Q: What are the two sequences?

A: The target is an S-adenosyl-L-methionine methyltransferase from Pseudomonadota, possibly a single domain of it: MSRLDSSIRRLQAQRGCLDWACEAIAGIPGIVIELGLGNGRTYDHLRERFGAGREIYAFDRRLAAHPACVPPADRLLLGELREILPRFAGGPVALAHADLGSGDGLESAALARWLGPALAPLMARGGIALSDQALADPRLSPLALPATVPDGRYFAYRRV

The starting design is a 63-residue minibinder: MTYDEFEERFYSRRFQDYVLGIYRENPGEESPEEFLRAFFEVLYKLYKNGVISEDALDARFPR

The two are predicted to dock like this:
């Protein structure tokens, strides 16, 4: 498998998970949060899918997104996730998408272990968490991703 | 601070290298110079609205 083929497969899996999640939260009240803005590609996709129907807040340590994919200032939080997420009062959250895992796997895994307990209280019952790292909290019940989603490295949870 | 003061302080070689790295990974229809300016304008708006602090900018783009 070429590096190009691997990249395409990964992006297709990501888009498939996001599209599935957008439908899975139909009827669940709440906002969307993007934990990891990155280059802004997934935020841009979610904005398109939801139109004006849901608020989307994005969180990142730094600004590295394409200027056209940057959320409005009052929907963007920049800082350490451990500091800014606990202060967030915009919930309830119907969909959380976490993209934690570029770079050093130990830091990403440690952040993911912290994230489960920090995220669950913010989420609406029946809401969906998607993450590129495994999350752990008794209120986050694992979901199987749809069979149509290409084999990927995503984890899905329902808030119970 | 004003836009001119912000530019004098933060539109550095380090800022430009950072942003051009982003541009190369996802080039659009705009020129590199247009991309730099668009990015910088977004950065200024975020600063003015309190999204990114002066200290965070100093840490990321030291003189």
């Amino acid at each position: 498998m070429s590096r190009l083929d691997s990249s395409i497969r990964r992006l297709q899996a990501q888009r498939g998970c996001l599209d599935w999640a957008c439908e899975a939260i139909a009827g669940i009240p709440g906002i969307v949060i993007e934990l990891g803005l990155g280059n802004g590609r997934t935020y841009d996709h979610l904005r398109e899918r939801f139109g004006a129907g849901r608020e989307i807040y994005a969180f990142d340590r730094r600004l590295a997104a394409h200027p056209a994919c940057v959320p409005p200032a009052d929907r963007l939080l920049l800082g350490e996730l451990r500091e800014i997420l606990p202060r967030f009062a915009g919930g309830p959250v119907a969909l959380a998408h976490a993209d934690l895992g570029s770079g050093d796997g130990l830091e990403s895994a440690a952040l993911a272990r912290w994230l489960g307990p920090a995220l669950a209280p913010l989420m609406a019952r029946g809401g969906i968490a998607l993450s590129d790292q495994a999350l752990a909290d008794p209120r986050l019940s694992p979901l199987a991703l749809p069979a149509t989603v290409p084999d990927g490295r995503y984890f899905a949870y329902r808030r119970v | 601070m004003t836009y001119d003061e912000f530019e004098e302080r933060f539109y550095s070689r380090r800022f430009q290298d950072y942003v051009l790295g982003i541009y190369r990974e996802n080039p659009g229809e705009e020129s590199p110079e247009e991309f730099l300016r668009a990015f910088f304008e977004v950065l200024y708006k975020l600063y003015k609205n309190g999204v990114i602090s002066e200290d965070a900018l100093d840490a990321r783009f030291p003189r």

Q: Where does the binder sit?

A: Mostly along a loop of the target that includes Arg62, Leu63, Ala64, His66, Pro67, Val70 and Ala73, with strand residues Leu76 and Leu78 at one edge and Asn39 and Arg41 at another. The binder faces it with helices 2, 3 and 4 and the loops between them. Every structure and outcome here is a model's prediction, with no assay behind it.

Q: What does the swap R60E do to the starting design?

A: It is predicted to boost binding greatly. In helix 4, the binder's Arg60 hydrogen-bonds to the backbone of target Arg61 but lies against target Arg62, positive beside positive. Glu60 gives up that hydrogen bond and forms a salt bridge with Arg62, while binder Phe39 gains contact with target Ala64. Turning repulsion into attraction is the likely cause. This variant becomes the running best.

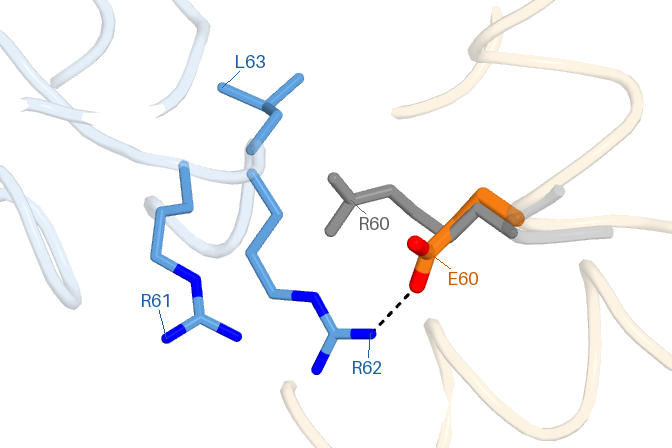
R60E beside target Arg61, Arg62 and Leu63, with the old side chain gray, the new one orange and target residues blue. Dashes in these pictures mark polar contacts in a single prediction; a bond that most other predictions lack is treated as absent in the text.

Q: What about adding P27A+K45R?

A: The variant ranks higher, and both swaps are carried forward. The binder's loop position 27 makes no lasting contact with the target as either proline or alanine. In helix 3, Lys45 has none either, while Arg45 just grazes target Val70 and Pro71. So faint a contact hardly explains the gain, and neither swap can take the credit alone.

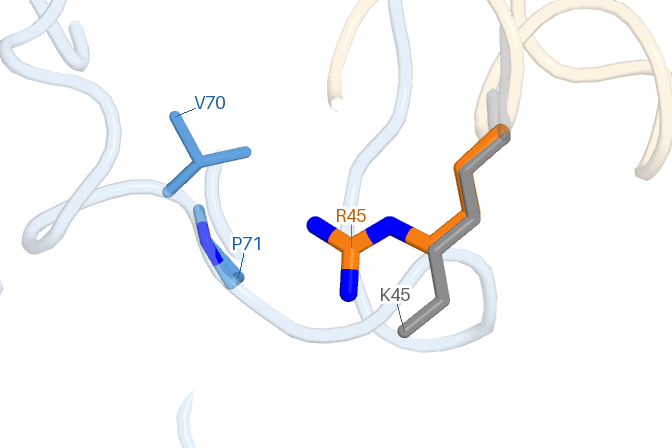
K45R with target Val70 and Pro71.

Q: How does Y18R+F35T fare?

A: It is far inferior by the score. In the running best, Tyr18 of helix 2 rests against target Arg62 and hydrogen-bonds to it and to the Leu63 backbone, while Phe35 of helix 3 covers target His66 and Pro67. The variant cannot be placed reliably, so its contacts are unknown. Plausibly Arg18 brings positive charge back beside Arg62, and threonine is too small to replace a ring.

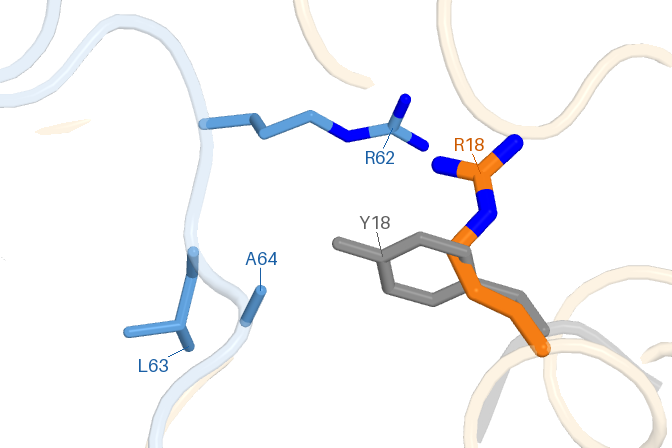
Y18R near target Arg62, Leu63 and Ala64, with the variant laid onto the earlier design's pose.

Q: And N26Y+F35S?

A: This pair ranks much lower than the running best. Asn26, in the binder's helix 2, only brushes target Asn39, Arg41 and His66, and Tyr26 retains just a light touch on Asn39. Ser35 loses the phenylalanine's hold on His66 and Pro67, which binder Tyr23 now contacts instead. The missing ring is a reasonable suspect, though the two swaps are not separated.

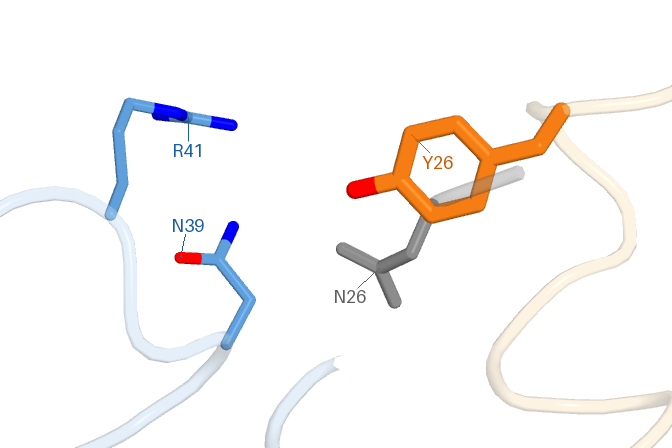
N26Y near target Asn39 and Arg41, with the old binder laid onto the new pose.

Q: What happens with F39L+N49Q?

A: The swaps are predicted to diminish binding sharply. Both lie in the binder's helix 3, where Phe39 sits against target Leu63 and Pro67, and Asn49 against Ala73. The model finds no trustworthy placement for the variant. Leucine offers less nonpolar surface than phenylalanine, and glutamine is longer than asparagine, so either could disturb the fit.

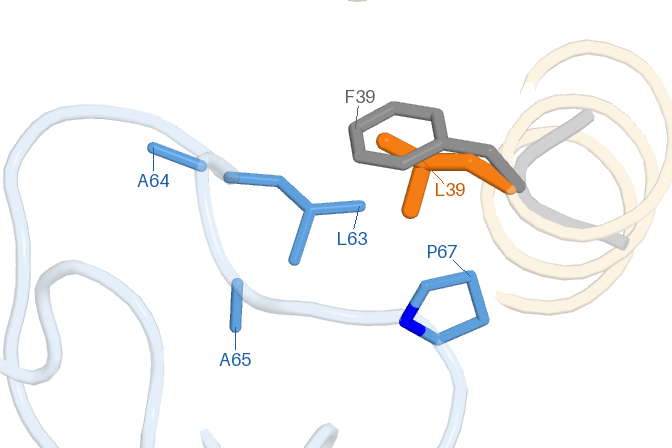
F39L with target Leu63, Ala64, Ala65 and Pro67.

Q: How does E30D+V51F compare?

A: By the score, it is much inferior. These are binder loop residues: Glu30 hydrogen-bonds to target His66, and Val51 nestles among target Ala73, Leu76 and Leu78. The variant's position on the target is uncertain. Aspartate keeps the charge but may fall short of the histidine, and phenylalanine may be too bulky for the valine's niche.

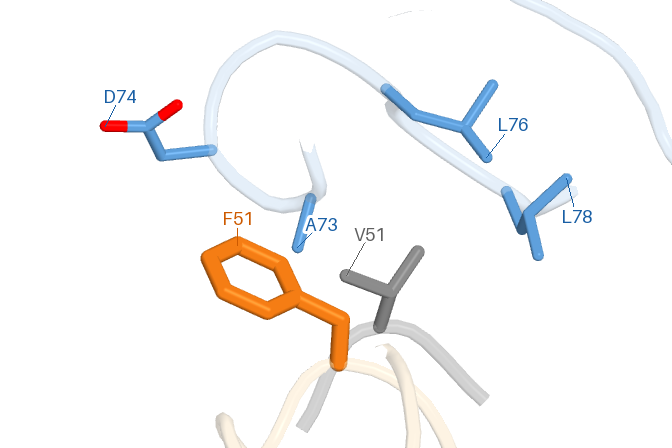
V51F with target Ala73, Asp74, Leu76 and Leu78.

Q: What does F35I do by itself?

A: It ranks far lower. The binder's Ile35 still touches target His66 and Pro67, and its Asn26 even gains a hydrogen bond to target Asn39, so the contacts alone do not account for the drop. Shape may matter here, since a flat aromatic face can lie against histidine and proline rings as a branched chain cannot. That would also fit the losses with threonine and serine.

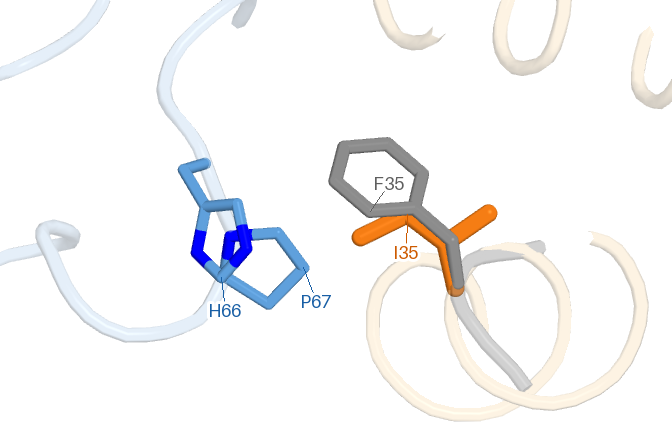
F35I with target His66 and Pro67.

Q: And I52T?

A: The ranking is about level, and the running best stays as it is. The binder's loop residue Ile52 leans on target Leu78, which the smaller, more polar threonine only skims. Elsewhere, binder Glu60 settles against target Arg62. The contact from position 52 appears to contribute little.

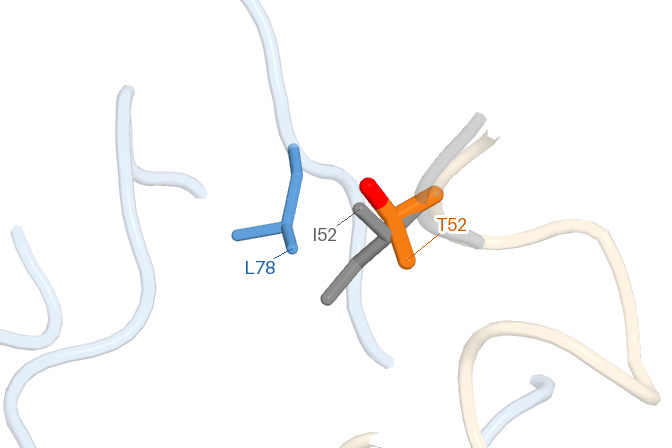
I52T with target Leu78.

Q: What comes of F35Y?

A: Predicted binding is essentially unchanged, and the swap is not kept. The binder's Tyr35 covers target His66 and Pro67 as phenylalanine does, and its Asn26 picks up a hydrogen bond to the backbone of target Ala64. Of the replacements at 35 so far, only this aromatic one holds its ground, suggesting that the ring matters and the hydroxyl is simply tolerated.

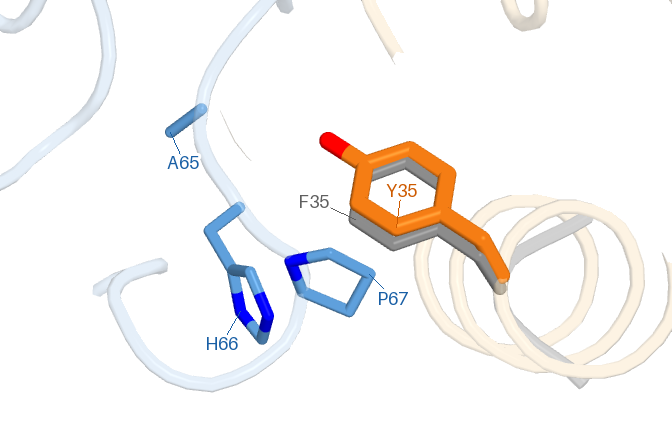
F35Y with target Ala65, His66 and Pro67.

Q: Where does Y18F+I52V land?

A: It is inferior to the running best by the score. The binder's Phe18 still rests on target Arg62 but, lacking a hydroxyl, loses the hydrogen bonds to Arg62 and the Leu63 backbone. Val52 makes only slight contact with target Leu78. Since threonine loosens that contact at no evident cost, the hydroxyl is the likelier cause, although Y18F is not isolated.

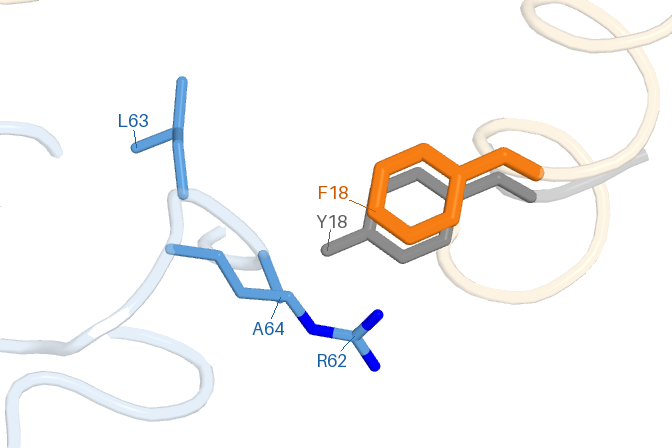
Y18F with target Arg62, Leu63 and Ala64.

Q: What about N49M+V51M?

A: A large fall in binding is predicted. The binder's Met49 keeps the contact with target Ala73, but Met51 reaches only Leu76, losing the valine's contacts with Ala73 and Leu78. Binder Leu46 also comes away from target Leu63. A compact side chain may suit position 51 better than a long one, in keeping with the phenylalanine variant, but both results involve a second swap.

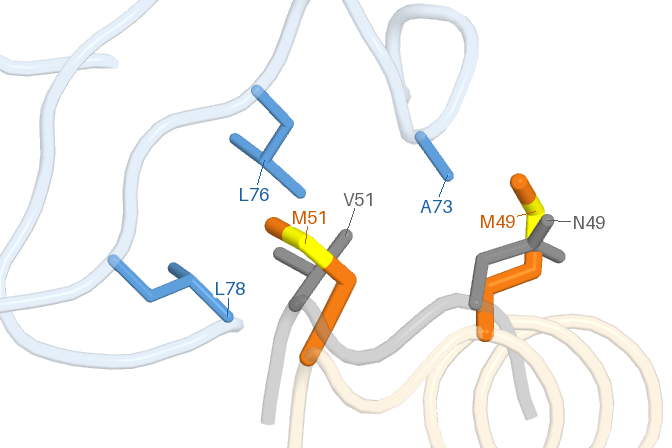
V51M+N49M with target Ala73, Leu76 and Leu78.

Q: How does Y18M+I52P do?

A: It ranks well below the running best, a large drop. The binder's Met18 holds none of the tyrosine's contacts with target Arg62 and Leu63, while Pro52 still meets Leu78. Binder Asn26 gains contact with target His66, and Leu46 loses Leu63. Removing both ring and hydroxyl at 18 may cost more than removing the hydroxyl alone, though proline could also distort the loop.

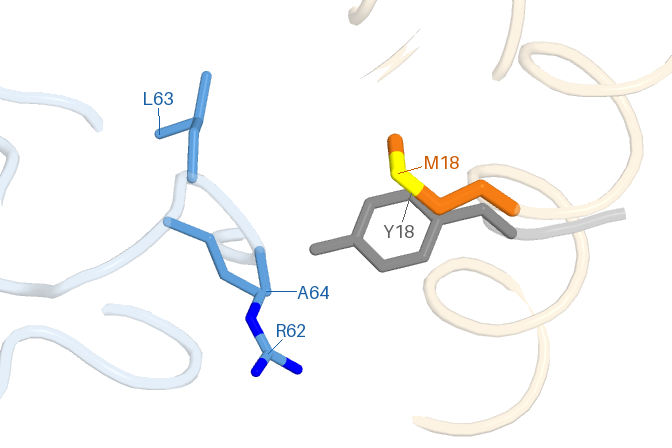
Y18M with target Arg62, Leu63 and Ala64.

Q: What is the outcome of F61Y+P62G?

A: The variant is superior by the score and becomes the running best. In the binder's helix 4, Phe61 has no persistent target contact, whereas Tyr61 lightly touches target Arg62 and Leu63. The binder's next residue, in the tail, stays clear as either proline or glycine. Glu60 now lies snugly against target Arg62, but that also happens with I52T for no gain. The contacts therefore explain little, and the credit belongs to the pair.

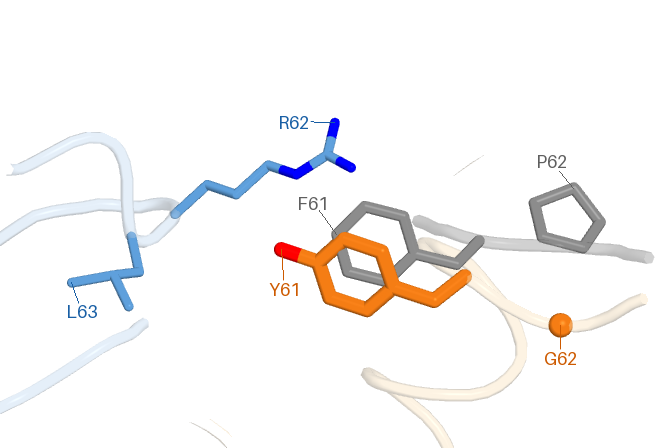
F61Y+P62G with target Arg62 and Leu63.

Q: What does F39L do alone, on this running best?

A: It is predicted to diminish binding substantially. The binder's Leu39 still meets target Leu63 and Pro67, its Tyr18 gains contact with Leu63, and its Asn26 hydrogen-bonds to the Ala64 backbone. None of that reveals a cause, but leucine probably fills the space less completely than the ring. This swap may have been enough to account for the F39L+N49Q result too.

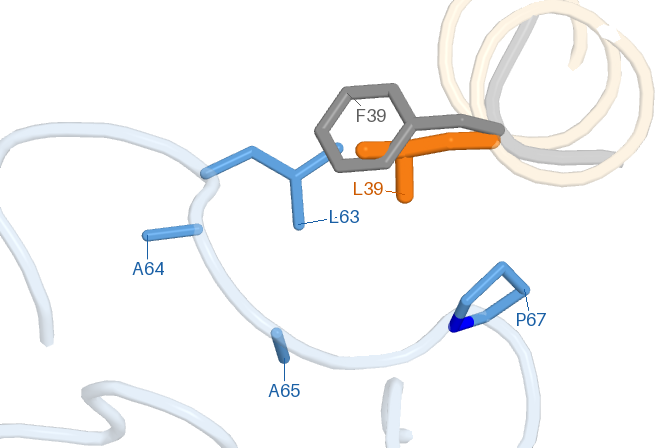
F39L with target Leu63, Ala64, Ala65 and Pro67.

Q: And A38R?

A: The ranking falls a long way. Ala38, in the binder's helix 3, sits directly against target Pro67, and with arginine the model cannot settle on a dependable complex. A long, charged side chain probably has no room where a methyl group fits.

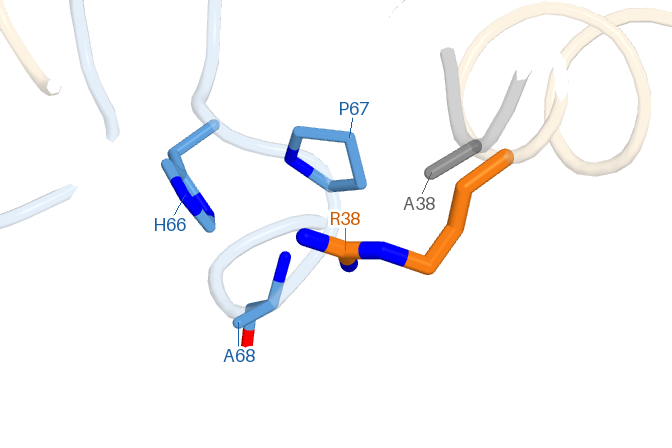
A38R with target His66, Pro67 and Ala68.

Q: How does E30R fare?

A: It proves far inferior by the score. The binder's Glu30 hydrogen-bonds to target His66, while the arginine variant has no reliable placement. Arginine cannot accept a hydrogen bond as a carboxylate does, and it reverses the charge. Taken with the aspartate variant, this suggests that both the acid and its reach may matter.

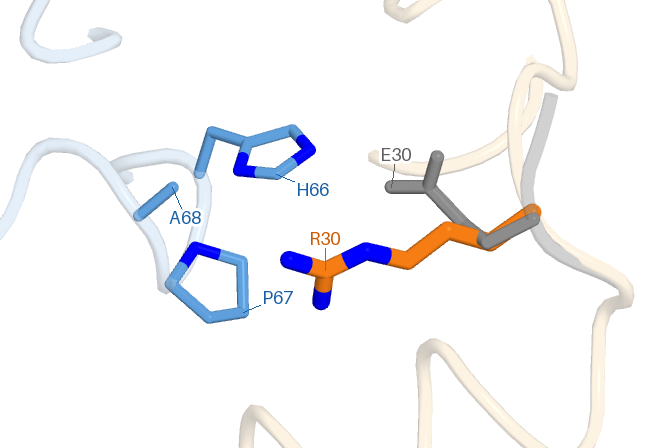
E30R near target His66, Pro67 and Ala68, with the variant laid onto the earlier design's pose.

Q: What does R45S+L46F give?

A: It ranks much lower. Both swaps are in the binder's helix 3, where position 45 has no stable target contact as arginine in the running best, or as serine. Leu46 touches target Ala73 and Leu76, and Phe46 adds Leu63 and Val70, but binder Val42 loses target Pro67. The larger ring may lever the helix away from Pro67, although a cost from losing Arg45 cannot be excluded.

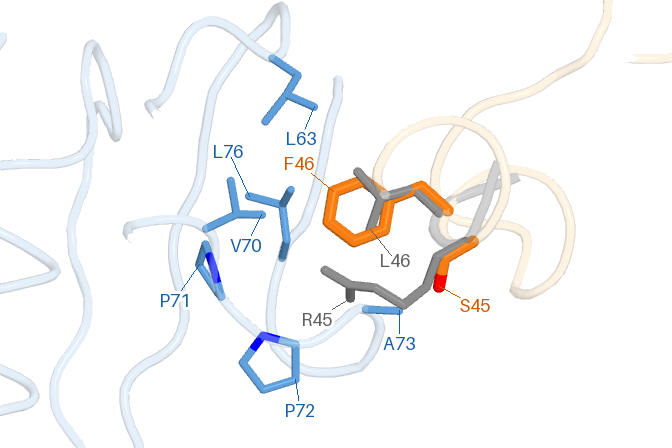
L46F+R45S with target Leu63, Val70, Pro71, Pro72, Ala73 and Leu76.

Q: Which design is best overall?

A: The one carrying P27A+K45R+R60E+F61Y+P62G. It ranks far higher than the start, and its interface is predicted with confidence.

Its sequence is: MTYDEFEERFYSRRFQDYVLGIYRENAGEESPEEFLRAFFEVLYRLYKNGVISEDALDAEYGR

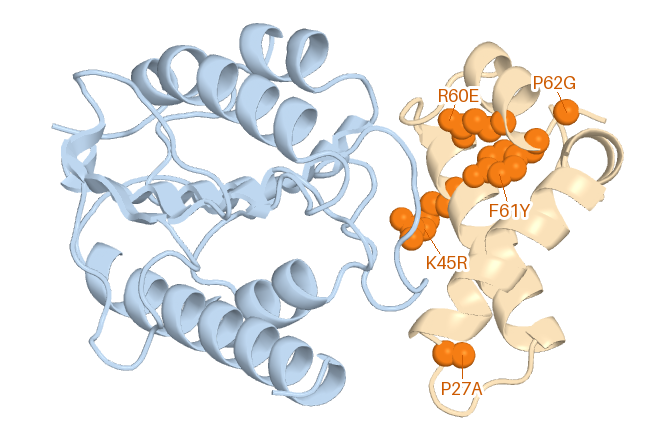
The whole final complex, with the target pale blue, the binder pale orange and the side chains that differ from the start as orange spheres.

Q: What does this target want from a binder?

A: The predictions favor a negative charge at binder position 60, facing target Arg62, which is the clearest single gain. They also favor tyrosine at 18, with its hydroxyl reaching the target's Leu63 backbone, and glutamate at 30 for target His66.

Target Pro67 is the center of the nonpolar contact. Around it, the binder does best with phenylalanine or tyrosine at 35, a small alanine at 38 and phenylalanine at 39, supported by Val42, with Ile22 nearby on target Ala64. Toward target Ala73, Leu76 and Leu78, the binder's modest-sized Leu46, Asn49 and Val51 are favored, though that evidence comes from paired swaps. Position 52 tolerates threonine.

The predictions argue against arginine at binder positions 30, 38 and 60, against giving up the rings at 35 and 39, and more tentatively against replacing Tyr18 or adding bulk at 46 and 51. Extra contacts are not enough on their own, as several variants gain some and still rank much lower.